Walking a Nanobody Across the Protein Component of Ribonuclease P

The target is the protein component of ribonuclease P from an Anaerolineae bacterium, or possibly one domain of it. In bacteria, this protein works with a catalytic RNA to trim the leader from precursor transfer RNAs.

Target sequence: MLDRPLRLRRDADFARVRSLGKQWRHPLLTLAYAPNALDHNRYGFVTTRRLGNAVTRNRAKRLMREIIRLAHSRLQTGLDIVLIARQELIEQPFQIIQAAIHSLLSRAHLWVEGIEPK

The binder is a nanobody of 121 residues, a single antibody domain that reaches its target mainly through three loops, CDR1, CDR2 and CDR3. Residues are numbered sequentially along each chain.

Starting binder sequence: QVQLVESGGGLVQAGGSLRLSCAASGFTVRNWNMWWYRQAPGKEREWVAAIASSDGDTWYADSVKGRFTISRDNAKNTVYLQMNSLKPEDTAVYYCNVKIRRYGQEPVSYWGQGTQVTVSA

Here is the predicted structure of the unmutated complex.
Amino acid sequence: MLDRPLRLRRDADFARVRSLGKQWRHPLLTLAYAPNALDHNRYGFVTTRRLGNAVTRNRAKRLMREIIRLAHSRLQTGLDIVLIARQELIEQPFQIIQAAIHSLLSRAHLWVEGIEPK
Amino acid sequence: QVQLVESGGGLVQAGGSLRLSCAASGFTVRNWNMWWYRQAPGKEREWVAAIASSDGDTWYADSVKGRFTISRDNAKNTVYLQMNSLKPEDTAVYYCNVKIRRYGQEPVSYWGQGTQVTVSA
Repeated sequence: MLDRPLRLRRDADFARVRSLGKQWRHPLLTLAYAPNALDHNRYGFVTTRRLGNAVTRNRAKRLMREIIRLAHSRLQTGLDIVLIARQELIEQPFQIIQAAIHSLLSRAHLWVEGIEPK
Repeated sequence: QVQLVESGGGLVQAGGSLRLSCAASGFTVRNWNMWWYRQAPGKEREWVAAIASSDGDTWYADSVKGRFTISRDNAKNTVYLQMNSLKPEDTAVYYCNVKIRRYGQEPVSYWGQGTQVTVSA
């Protein structure tokens, strides 16, 4: 459920995450994140013009967004998270991109799964 | 029940140091990201520092970077904020925070009652 409150939108917020946050790199994409002052996560998806035309860039954003939507309820809270596509992501199928994003989330210690008292 | 109790606040002269503690119960601090926030009179609550779950990284607001250090002691289930080189603008109530998500549910934010830090010129 990546509705409007869960979307990172302002250029200043993207710049903050890139400046303040730490980055994890993968051949297909880079993940950056930083704490926010909210009780929920916000997600940003970045594609540069060199990655292709609008159709290509929108496909990449859509895939990354859907992967995060499926993972959202299992992630730590209070974070601004930015996913930055690299050229190598552009032709990859959903499952390959998903594995890359999951690897980055694991390396960054963003999962909460397996933790809670009832 | 989840509970957070801050302590260690007080009155200190500029340039001094304080160590805040956040004793946690009802959950394991190692398993969750933990945050410190502060709220000065007449201002909105602002984030100060965070420590990622497990052996993850630490993060600081620009205003405290280099002066404050967040840490945790898993054996005592406690998070700390070491505050050095304190300035009058650090005067605030300091709050410990955790955001806990049970599988399939929306996260719930828990706050302590806060501890007052006052830095005199």

The site on the target is mixed. Strand residues K22, W24, Y33, A34, P35 and L79 form one part, the loops N36 to D39 and S73 to G78 form another, and the segment from H109 to K118 lines a third. Greasy and aromatic side chains therefore sit close to charged ones: K22 and R74 are basic, while D39, E113 and E116 are acidic. In the starting model, CDR1 lies over Q76, T77, G78 and V112, CDR2 faces K22, Y33 and P35, and CDR3 runs from D39 to E116.

Every structure and every binding outcome described here is computed, not measured, and whether any of these designs binds in reality is unknown. Each design is compared with the running best, which at first is the starting binder.

1. The first design carries one substitution, R to K at position 102 in CDR3. The binder's R102 lies against the target's E116. The predicted outcome of this substitution is no real change in binding to the target, so the running best stands. K102 keeps the positive charge but holds no lasting contact in the model. Small new contacts appear elsewhere, including W35 against P35 and L79, and these may offset the loss.

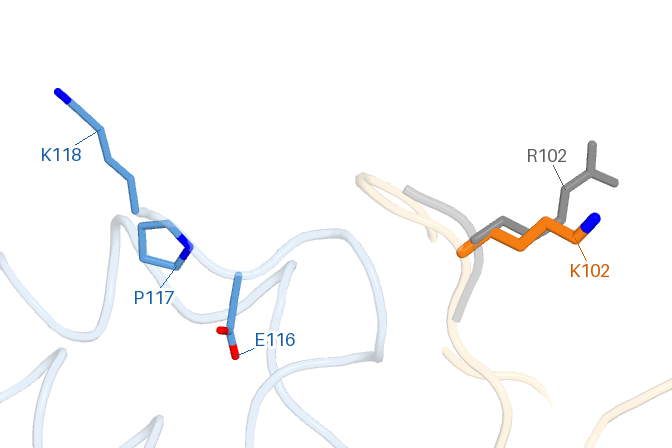
Close-up of R102K, with the old side chain in gray, the new one in orange and target residues E116, P117 and K118 in blue. The close-ups each come from a single predicted structure, whose polar contacts are dashed; only those that persist from model to model count as bonds in the text.

2. The next design pairs D to N at position 57 in CDR2 with I to L at position 100 in CDR3. D57 forms a salt bridge with the target's K22; I100 has no steady partner. The complex with this double variant is predicted to bind about as tightly as the running best, which is kept. N57 still touches K22 but, being neutral, gives up the salt bridge, while L100 reaches P117. The two effects may cancel, though the pair cannot show this.

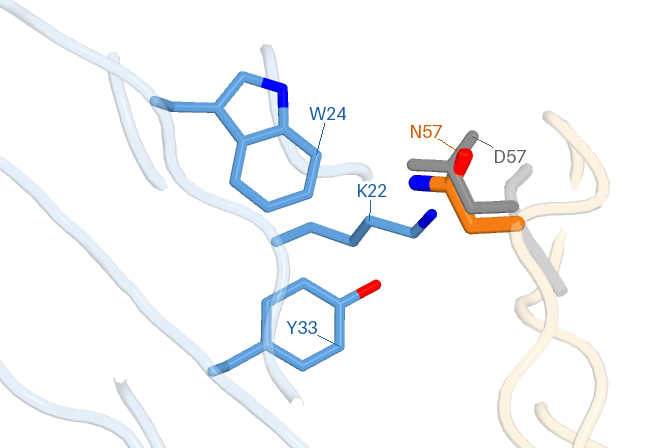
Close-up of D57N beside target residues K22, W24 and Y33.

3. Consider K to Y at position 99 together with R to H at position 101, both in CDR3. K99 lies along D39, T77 and G78, and R101 rests on S73 while its side chain hydrogen-bonds to the backbone of L75. Relative to the running best, the affinity of this binder for the target is predicted to be lowered, and the design is set aside. The model does not place either new side chain reliably, so its contacts cannot be read. One plausible factor is the loss of lysine's positive charge near the acidic D39.

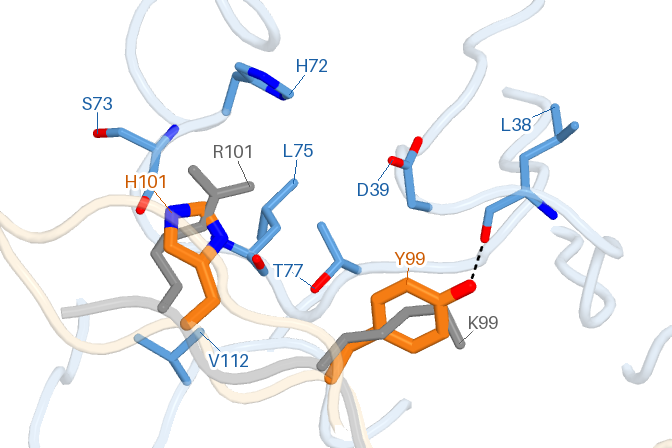
Close-up of K99Y and R101H with target residues L38, D39, H72, S73, L75, T77 and V112.

4. This design combines N to F at position 33 in CDR1 with A to N at position 50 in CDR2. N33 touches Q76 and hydrogen-bonds to it through its own backbone; A50 sits against P35. For this variant, we'd expect binding to be much stronger than the running best's, and it becomes the new running best. F33 now covers Y33, Q76, L79 and L110 of the target, while N50 stays on P35. D55 also gains a hydrogen bond to H109. A large aromatic ring suits such a greasy patch, which probably explains much of the gain, although the two substitutions were not separated.

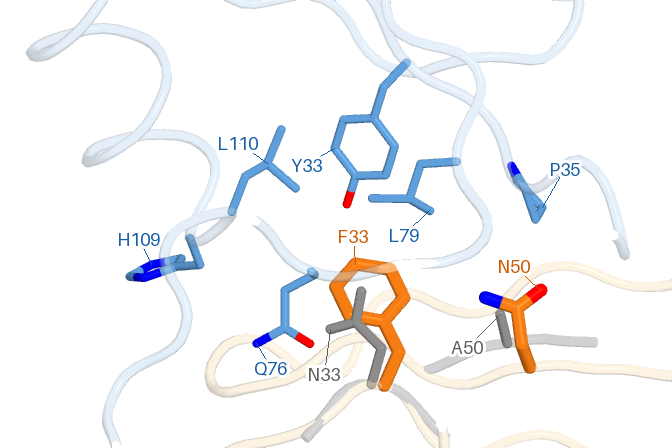
Close-up of N33F and A50N with target residues Y33, P35, Q76, L79, H109 and L110.

5. Here N becomes H at position 31 in CDR1, and N becomes R at position 50 in CDR2. N31 hydrogen-bonds to Q76 through its backbone, and N50 rests on P35. The predicted outcome of this pair is a large loss of binding to the target, and the running best stays. H31 moves to E113. R50 hydrogen-bonds to Y33 but places its positive charge near that of K22, a likely source of repulsion. F33 also loses its contact with Y33, so the cost cannot be pinned on one substitution.

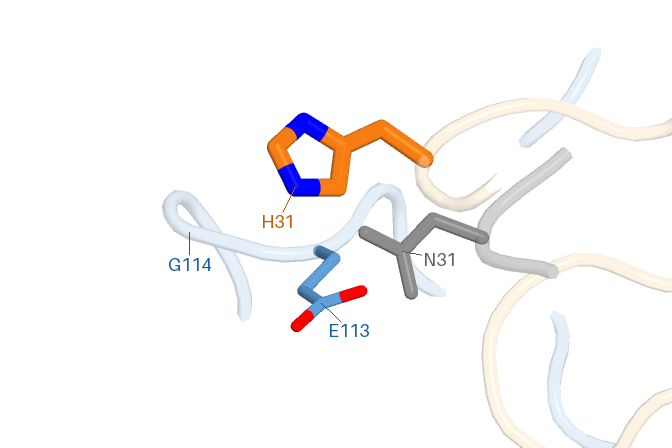
Close-up of N31H with target residues E113 and G114.

6. Two substitutions come together: F to N at position 33, which restores the starting residue, and S to A at position 54 in CDR2. F33 spans Y33, Q76, L79 and L110, whereas S54 only grazes H109. The complex between the target and this variant is predicted to bind less tightly than the running best, which is retained. N33 keeps only Q76, and A54 rests on H109. The small, polar asparagine probably leaves the greasy patch poorly covered, though the change at 54 may also contribute.

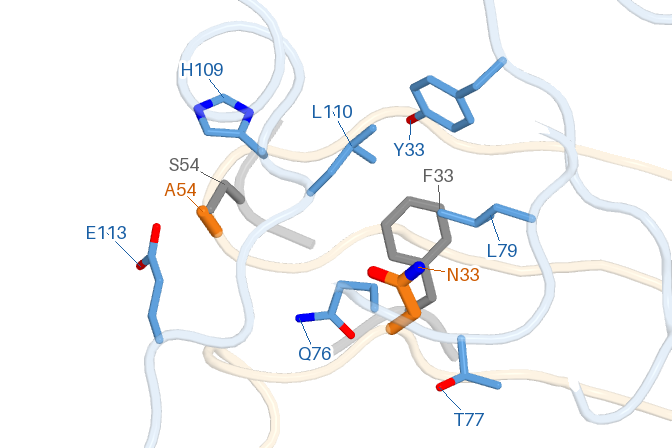
Close-up of F33N and S54A with target residues Y33, Q76, T77, L79, H109, L110 and E113.

7. Consider D to Y at position 55 in CDR2 with P to L at position 107 in CDR3. D55 hydrogen-bonds to H109, and P107 lies on T77. Relative to the running best, the affinity of this binder for the target is predicted to be greatly lowered, and nothing is carried forward. Neither new side chain has a trustworthy position in the model. Losing the small acidic group beside H109 may matter, but the contacts do not settle which substitution does the harm.

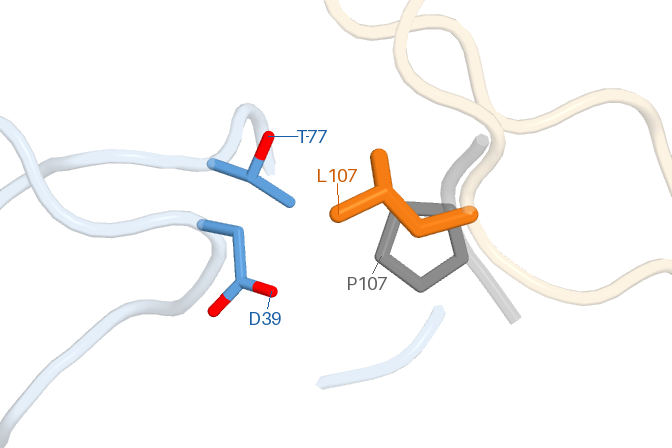
Close-up of P107L with target residues D39 and T77.

8. In this design N becomes A at position 50, again the starting residue, and Y becomes L at position 103 in CDR3. N50 rests on P35; Y103 has no steady contact. For this variant, we'd expect binding to be stronger than the running best's, and both substitutions are carried forward. Yet A50 makes only a slight contact with P35, L103 finds no lasting partner, and D55 lets go of H109. The modelled contacts do not explain the gain, nor do they show which substitution brings it.

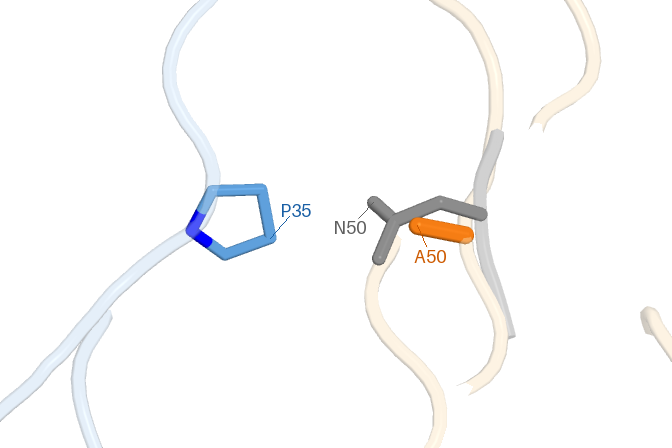
Close-up of N50A beside target residue P35.

9. The next pair is W to H at position 32 in CDR1 and S to K at position 109 near the end of CDR3. W32 lies on V112, and S109 hydrogen-bonds to D39. The predicted outcome is a large loss of binding to the target, leaving the running best in place. K109 does form a salt bridge with D39, as opposite charges would suggest, but H32 merely brushes Q76. The smaller, more polar ring at 32 is the likelier weakness, though the pair does not prove it.

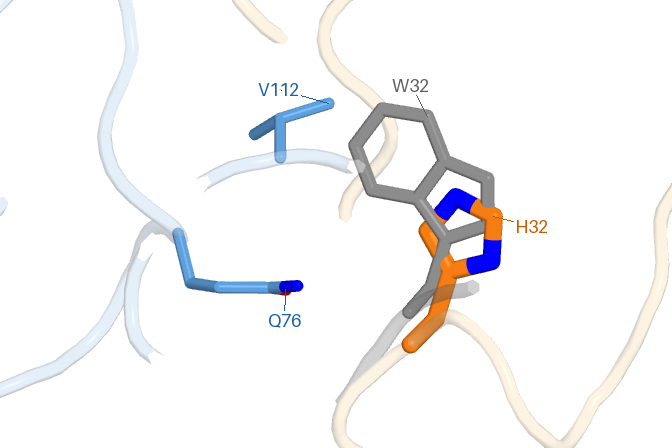
Close-up of W32H with target residues Q76 and V112.

10. A single substitution follows, S to I at position 54 in CDR2. S54 hydrogen-bonds to the target's E113. The complex between the target and this variant is predicted to bind more tightly than the running best, so I54 is carried forward. The isoleucine gives up the bond to E113 and settles against H109. Around it, V2 reaches P117, N31 reaches I115 and W32 reaches Q76. A larger, greasy side chain probably buries more surface here than serine does.

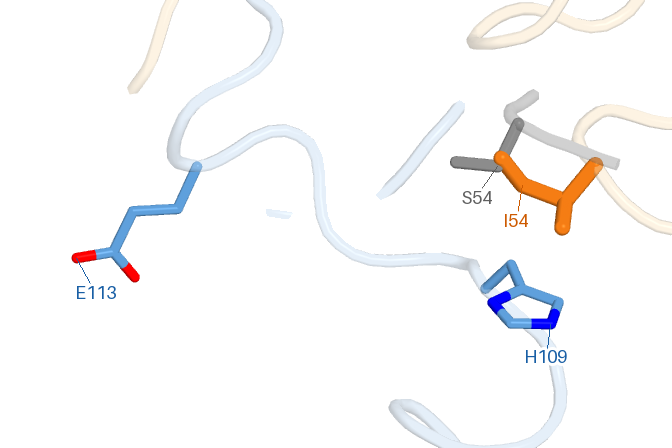
Close-up of S54I with target residues H109 and E113.

11. Consider S to T at position 53 in CDR2 with L to V at position 103 in CDR3. The side chain of S53 hydrogen-bonds to the backbone of H109. L103 now lies on R74, and its backbone hydrogen-bonds to E116. Relative to the running best, the affinity of this binder for the target is predicted to be lowered, so neither substitution is kept. T53 and V103 both lack steady contacts, and R102 leaves E116. Valine's shorter side chain may reach less well, but the threonine could be equally responsible.

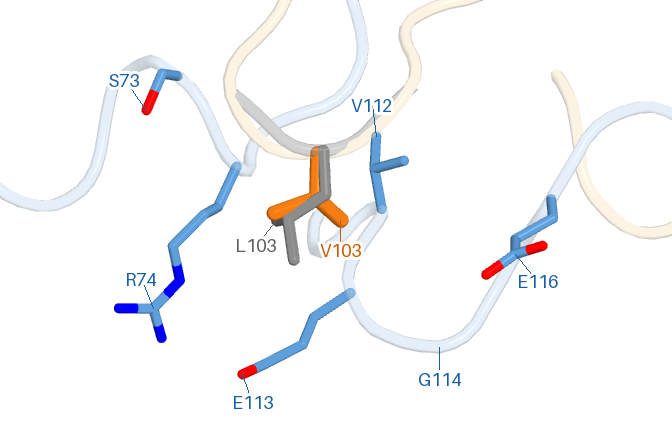
Close-up of L103V with target residues S73, R74, V112, E113, G114 and E116.

12. This design changes only position 32, from W to F. W32 now covers Q76, V112, I115 and P117. For this variant, we'd expect binding to be weaker than the running best's, which therefore stands. F32 makes only light contact with Q76 and V112, and the neighboring contacts from V2 and I100 to P117 disappear. Phenylalanine is aromatic but smaller than tryptophan, so it probably covers too little of this surface.

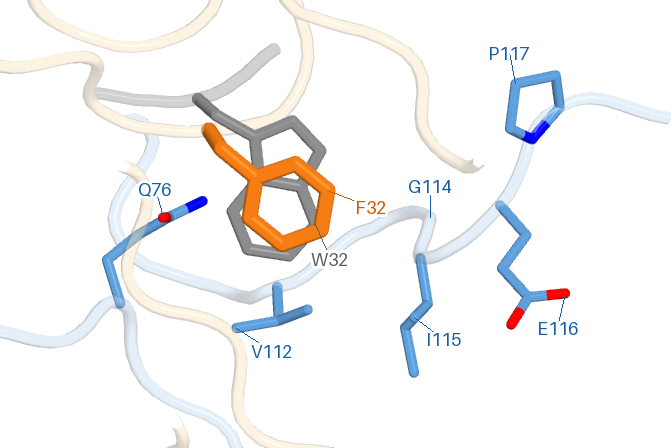
Close-up of W32F with target residues Q76, V112, G114, I115, E116 and P117.

13. One substitution is made in CDR3, L to I at position 103. L103 lies on R74 and hydrogen-bonds to E116 through its backbone. The predicted outcome of this substitution is no real change in binding to the target, and the running best is unchanged. I103 keeps both interactions and adds contacts with V112, E113 and E116. The two side chains are equally greasy and similar in size, which fits the result; the extra contacts bring no visible benefit.

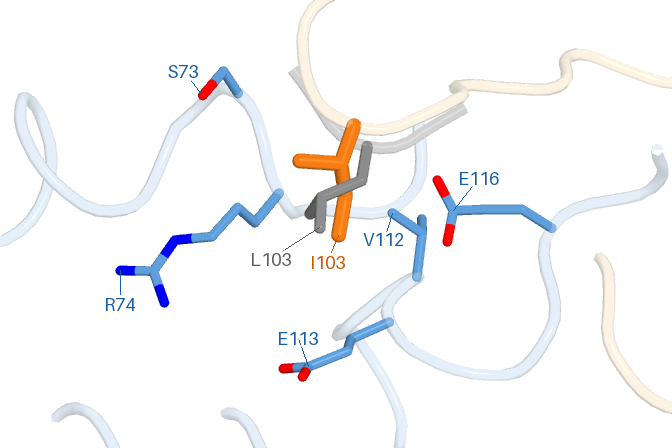
Close-up of L103I with target residues S73, R74, V112, E113 and E116.

14. Now F becomes N at position 33 and I becomes S at position 54, returning both positions to their starting residues. F33 covers Y33, Q76, L79 and L110, and I54 lies on H109. The complex with this double variant is predicted to bind far less tightly than the running best, which stays. N33 holds only Q76, S54 still touches H109, and the contacts of V2 with P117 and N31 with I115 are lost. Removing two greasy side chains at once likely uncovers much of the surface they shared.

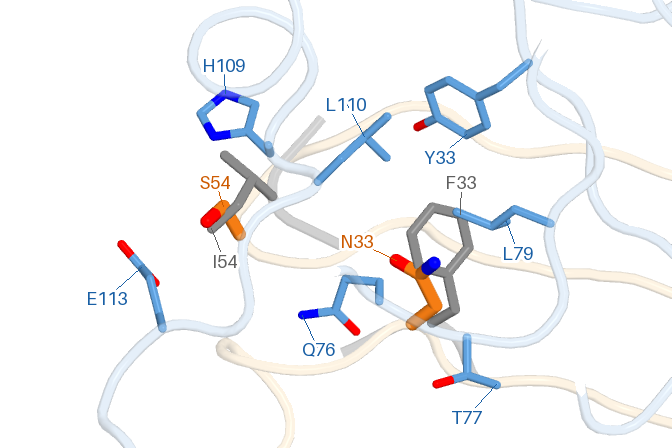
Close-up of F33N and I54S with target residues Y33, Q76, T77, L79, H109, L110 and E113.

15. Consider G to S at position 104 in CDR3. G104 forms a backbone-to-backbone hydrogen bond with the target's S73. Relative to the running best, the affinity of this binder for the target is predicted to be neither raised nor lowered, and G104 remains. S104 loses that bond and has no steady contact, while V2 and N31 also drop theirs. New contacts, D55 with H109 and L103 with I115, may compensate.

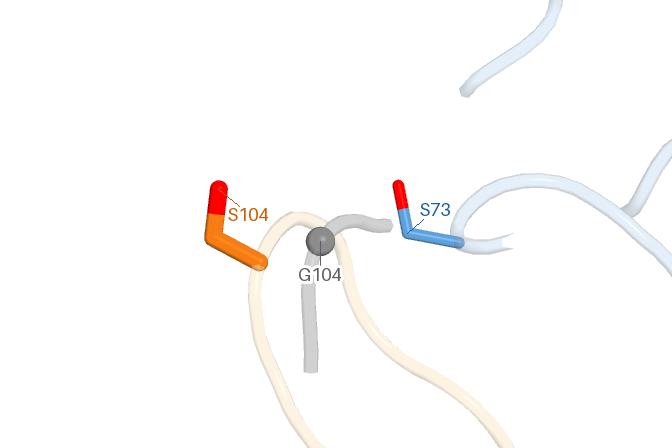
Close-up of G104S beside target residue S73.

16. This design joins W to L at position 32 with R to T at position 101. W32 covers Q76, V112, I115 and P117; R101 lies on S73, R74 and V112, and its side chain hydrogen-bonds to the backbone of L75. For this variant, we'd expect binding to be much weaker than the running best's, and neither substitution is kept. L32 scarcely meets Q76, while T101 bonds to T77 and touches V112. Both new side chains are smaller and probably cover less, but their shares of the loss are unknown.

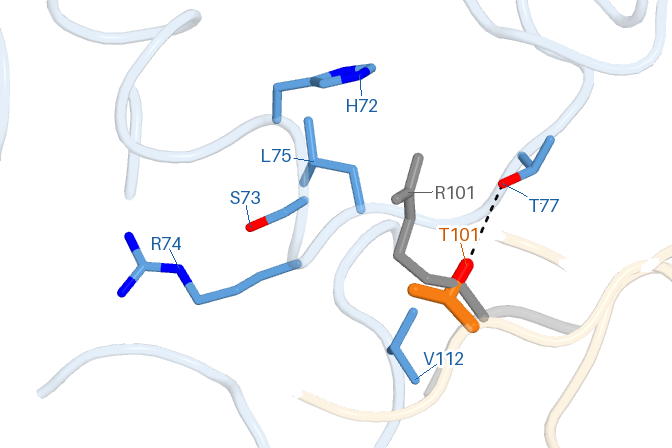
Close-up of R101T with target residues H72, S73, R74, L75, T77 and V112.

17. The last design tests D to N at position 57 by itself. D57 again holds K22 through a salt bridge. The predicted outcome of this substitution is no real change in binding to the target, so D57 stays. N57 keeps touching K22 without the charge pairing. The salt bridge therefore seems to add little here, perhaps because a polar contact with K22 is enough.

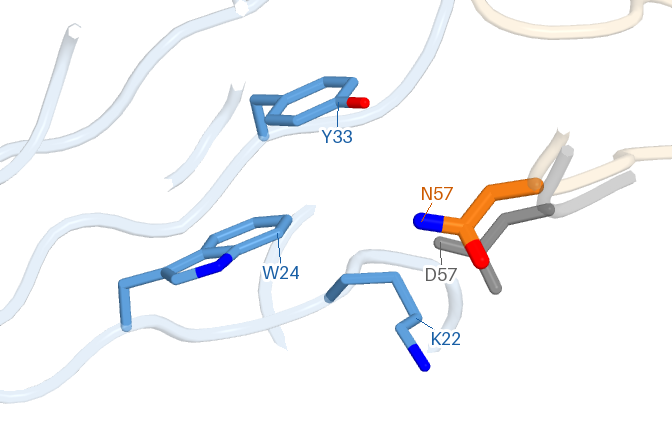
Close-up of D57N with target residues K22, W24 and Y33, drawn in the final round.

The overall best is the design reached with S54I. It differs from the starting binder at three positions, F33, I54 and L103, and is predicted to bind far more tightly.

Final binder sequence: QVQLVESGGGLVQAGGSLRLSCAASGFTVRNWFMWWYRQAPGKEREWVAAIASIDGDTWYADSVKGRFTISRDNAKNTVYLQMNSLKPEDTAVYYCNVKIRRLGQEPVSYWGQGTQVTVSA

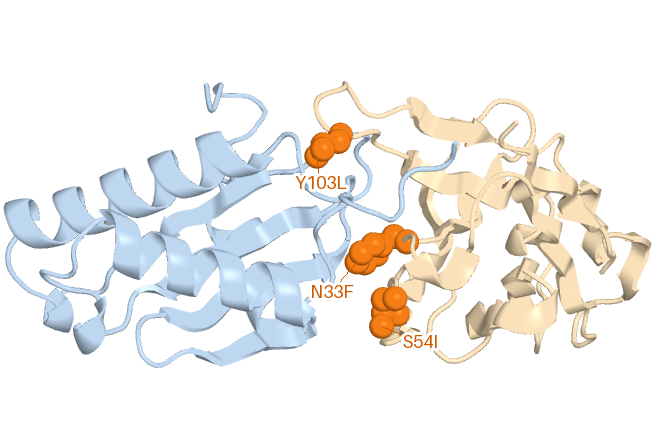
The whole final complex, with the target in pale blue, the binder in pale orange and the side chains that differ from the start as orange spheres.

What this target wants from a binder, as far as the predictions go, is broad greasy cover in the middle with polar contacts around it. Position 32 favors tryptophan: phenylalanine alone is weaker, and histidine and leucine appear only in much weaker pairs. Position 33 favors phenylalanine over Y33, Q76, L79 and L110, although every design that changed it also changed something else. At position 54, isoleucine beats serine in a direct comparison.

Position 103 accepts leucine or isoleucine equally; valine is doubtful, having been tried only alongside S53T. Position 50 tolerates small side chains, since alanine and asparagine both appear in improved designs. Arginine there is best avoided because of nearby K22, though that warning too comes from a pair.

Some positions are forgiving. Asparagine can replace aspartate at 57, lysine can replace arginine at 102, and serine can replace glycine at 104, all with little predicted effect. In contrast, K99, R101, D55 and P107 are safer left alone, because the designs that altered them were weaker, but always in pairs, so their separate roles remain open. The same caution applies to S109: its lysine replacement gained a salt bridge with D39 in a design that still lost heavily. The predictions favor filling the greasy surface first, and not counting on a single added charge pair to make up for lost cover.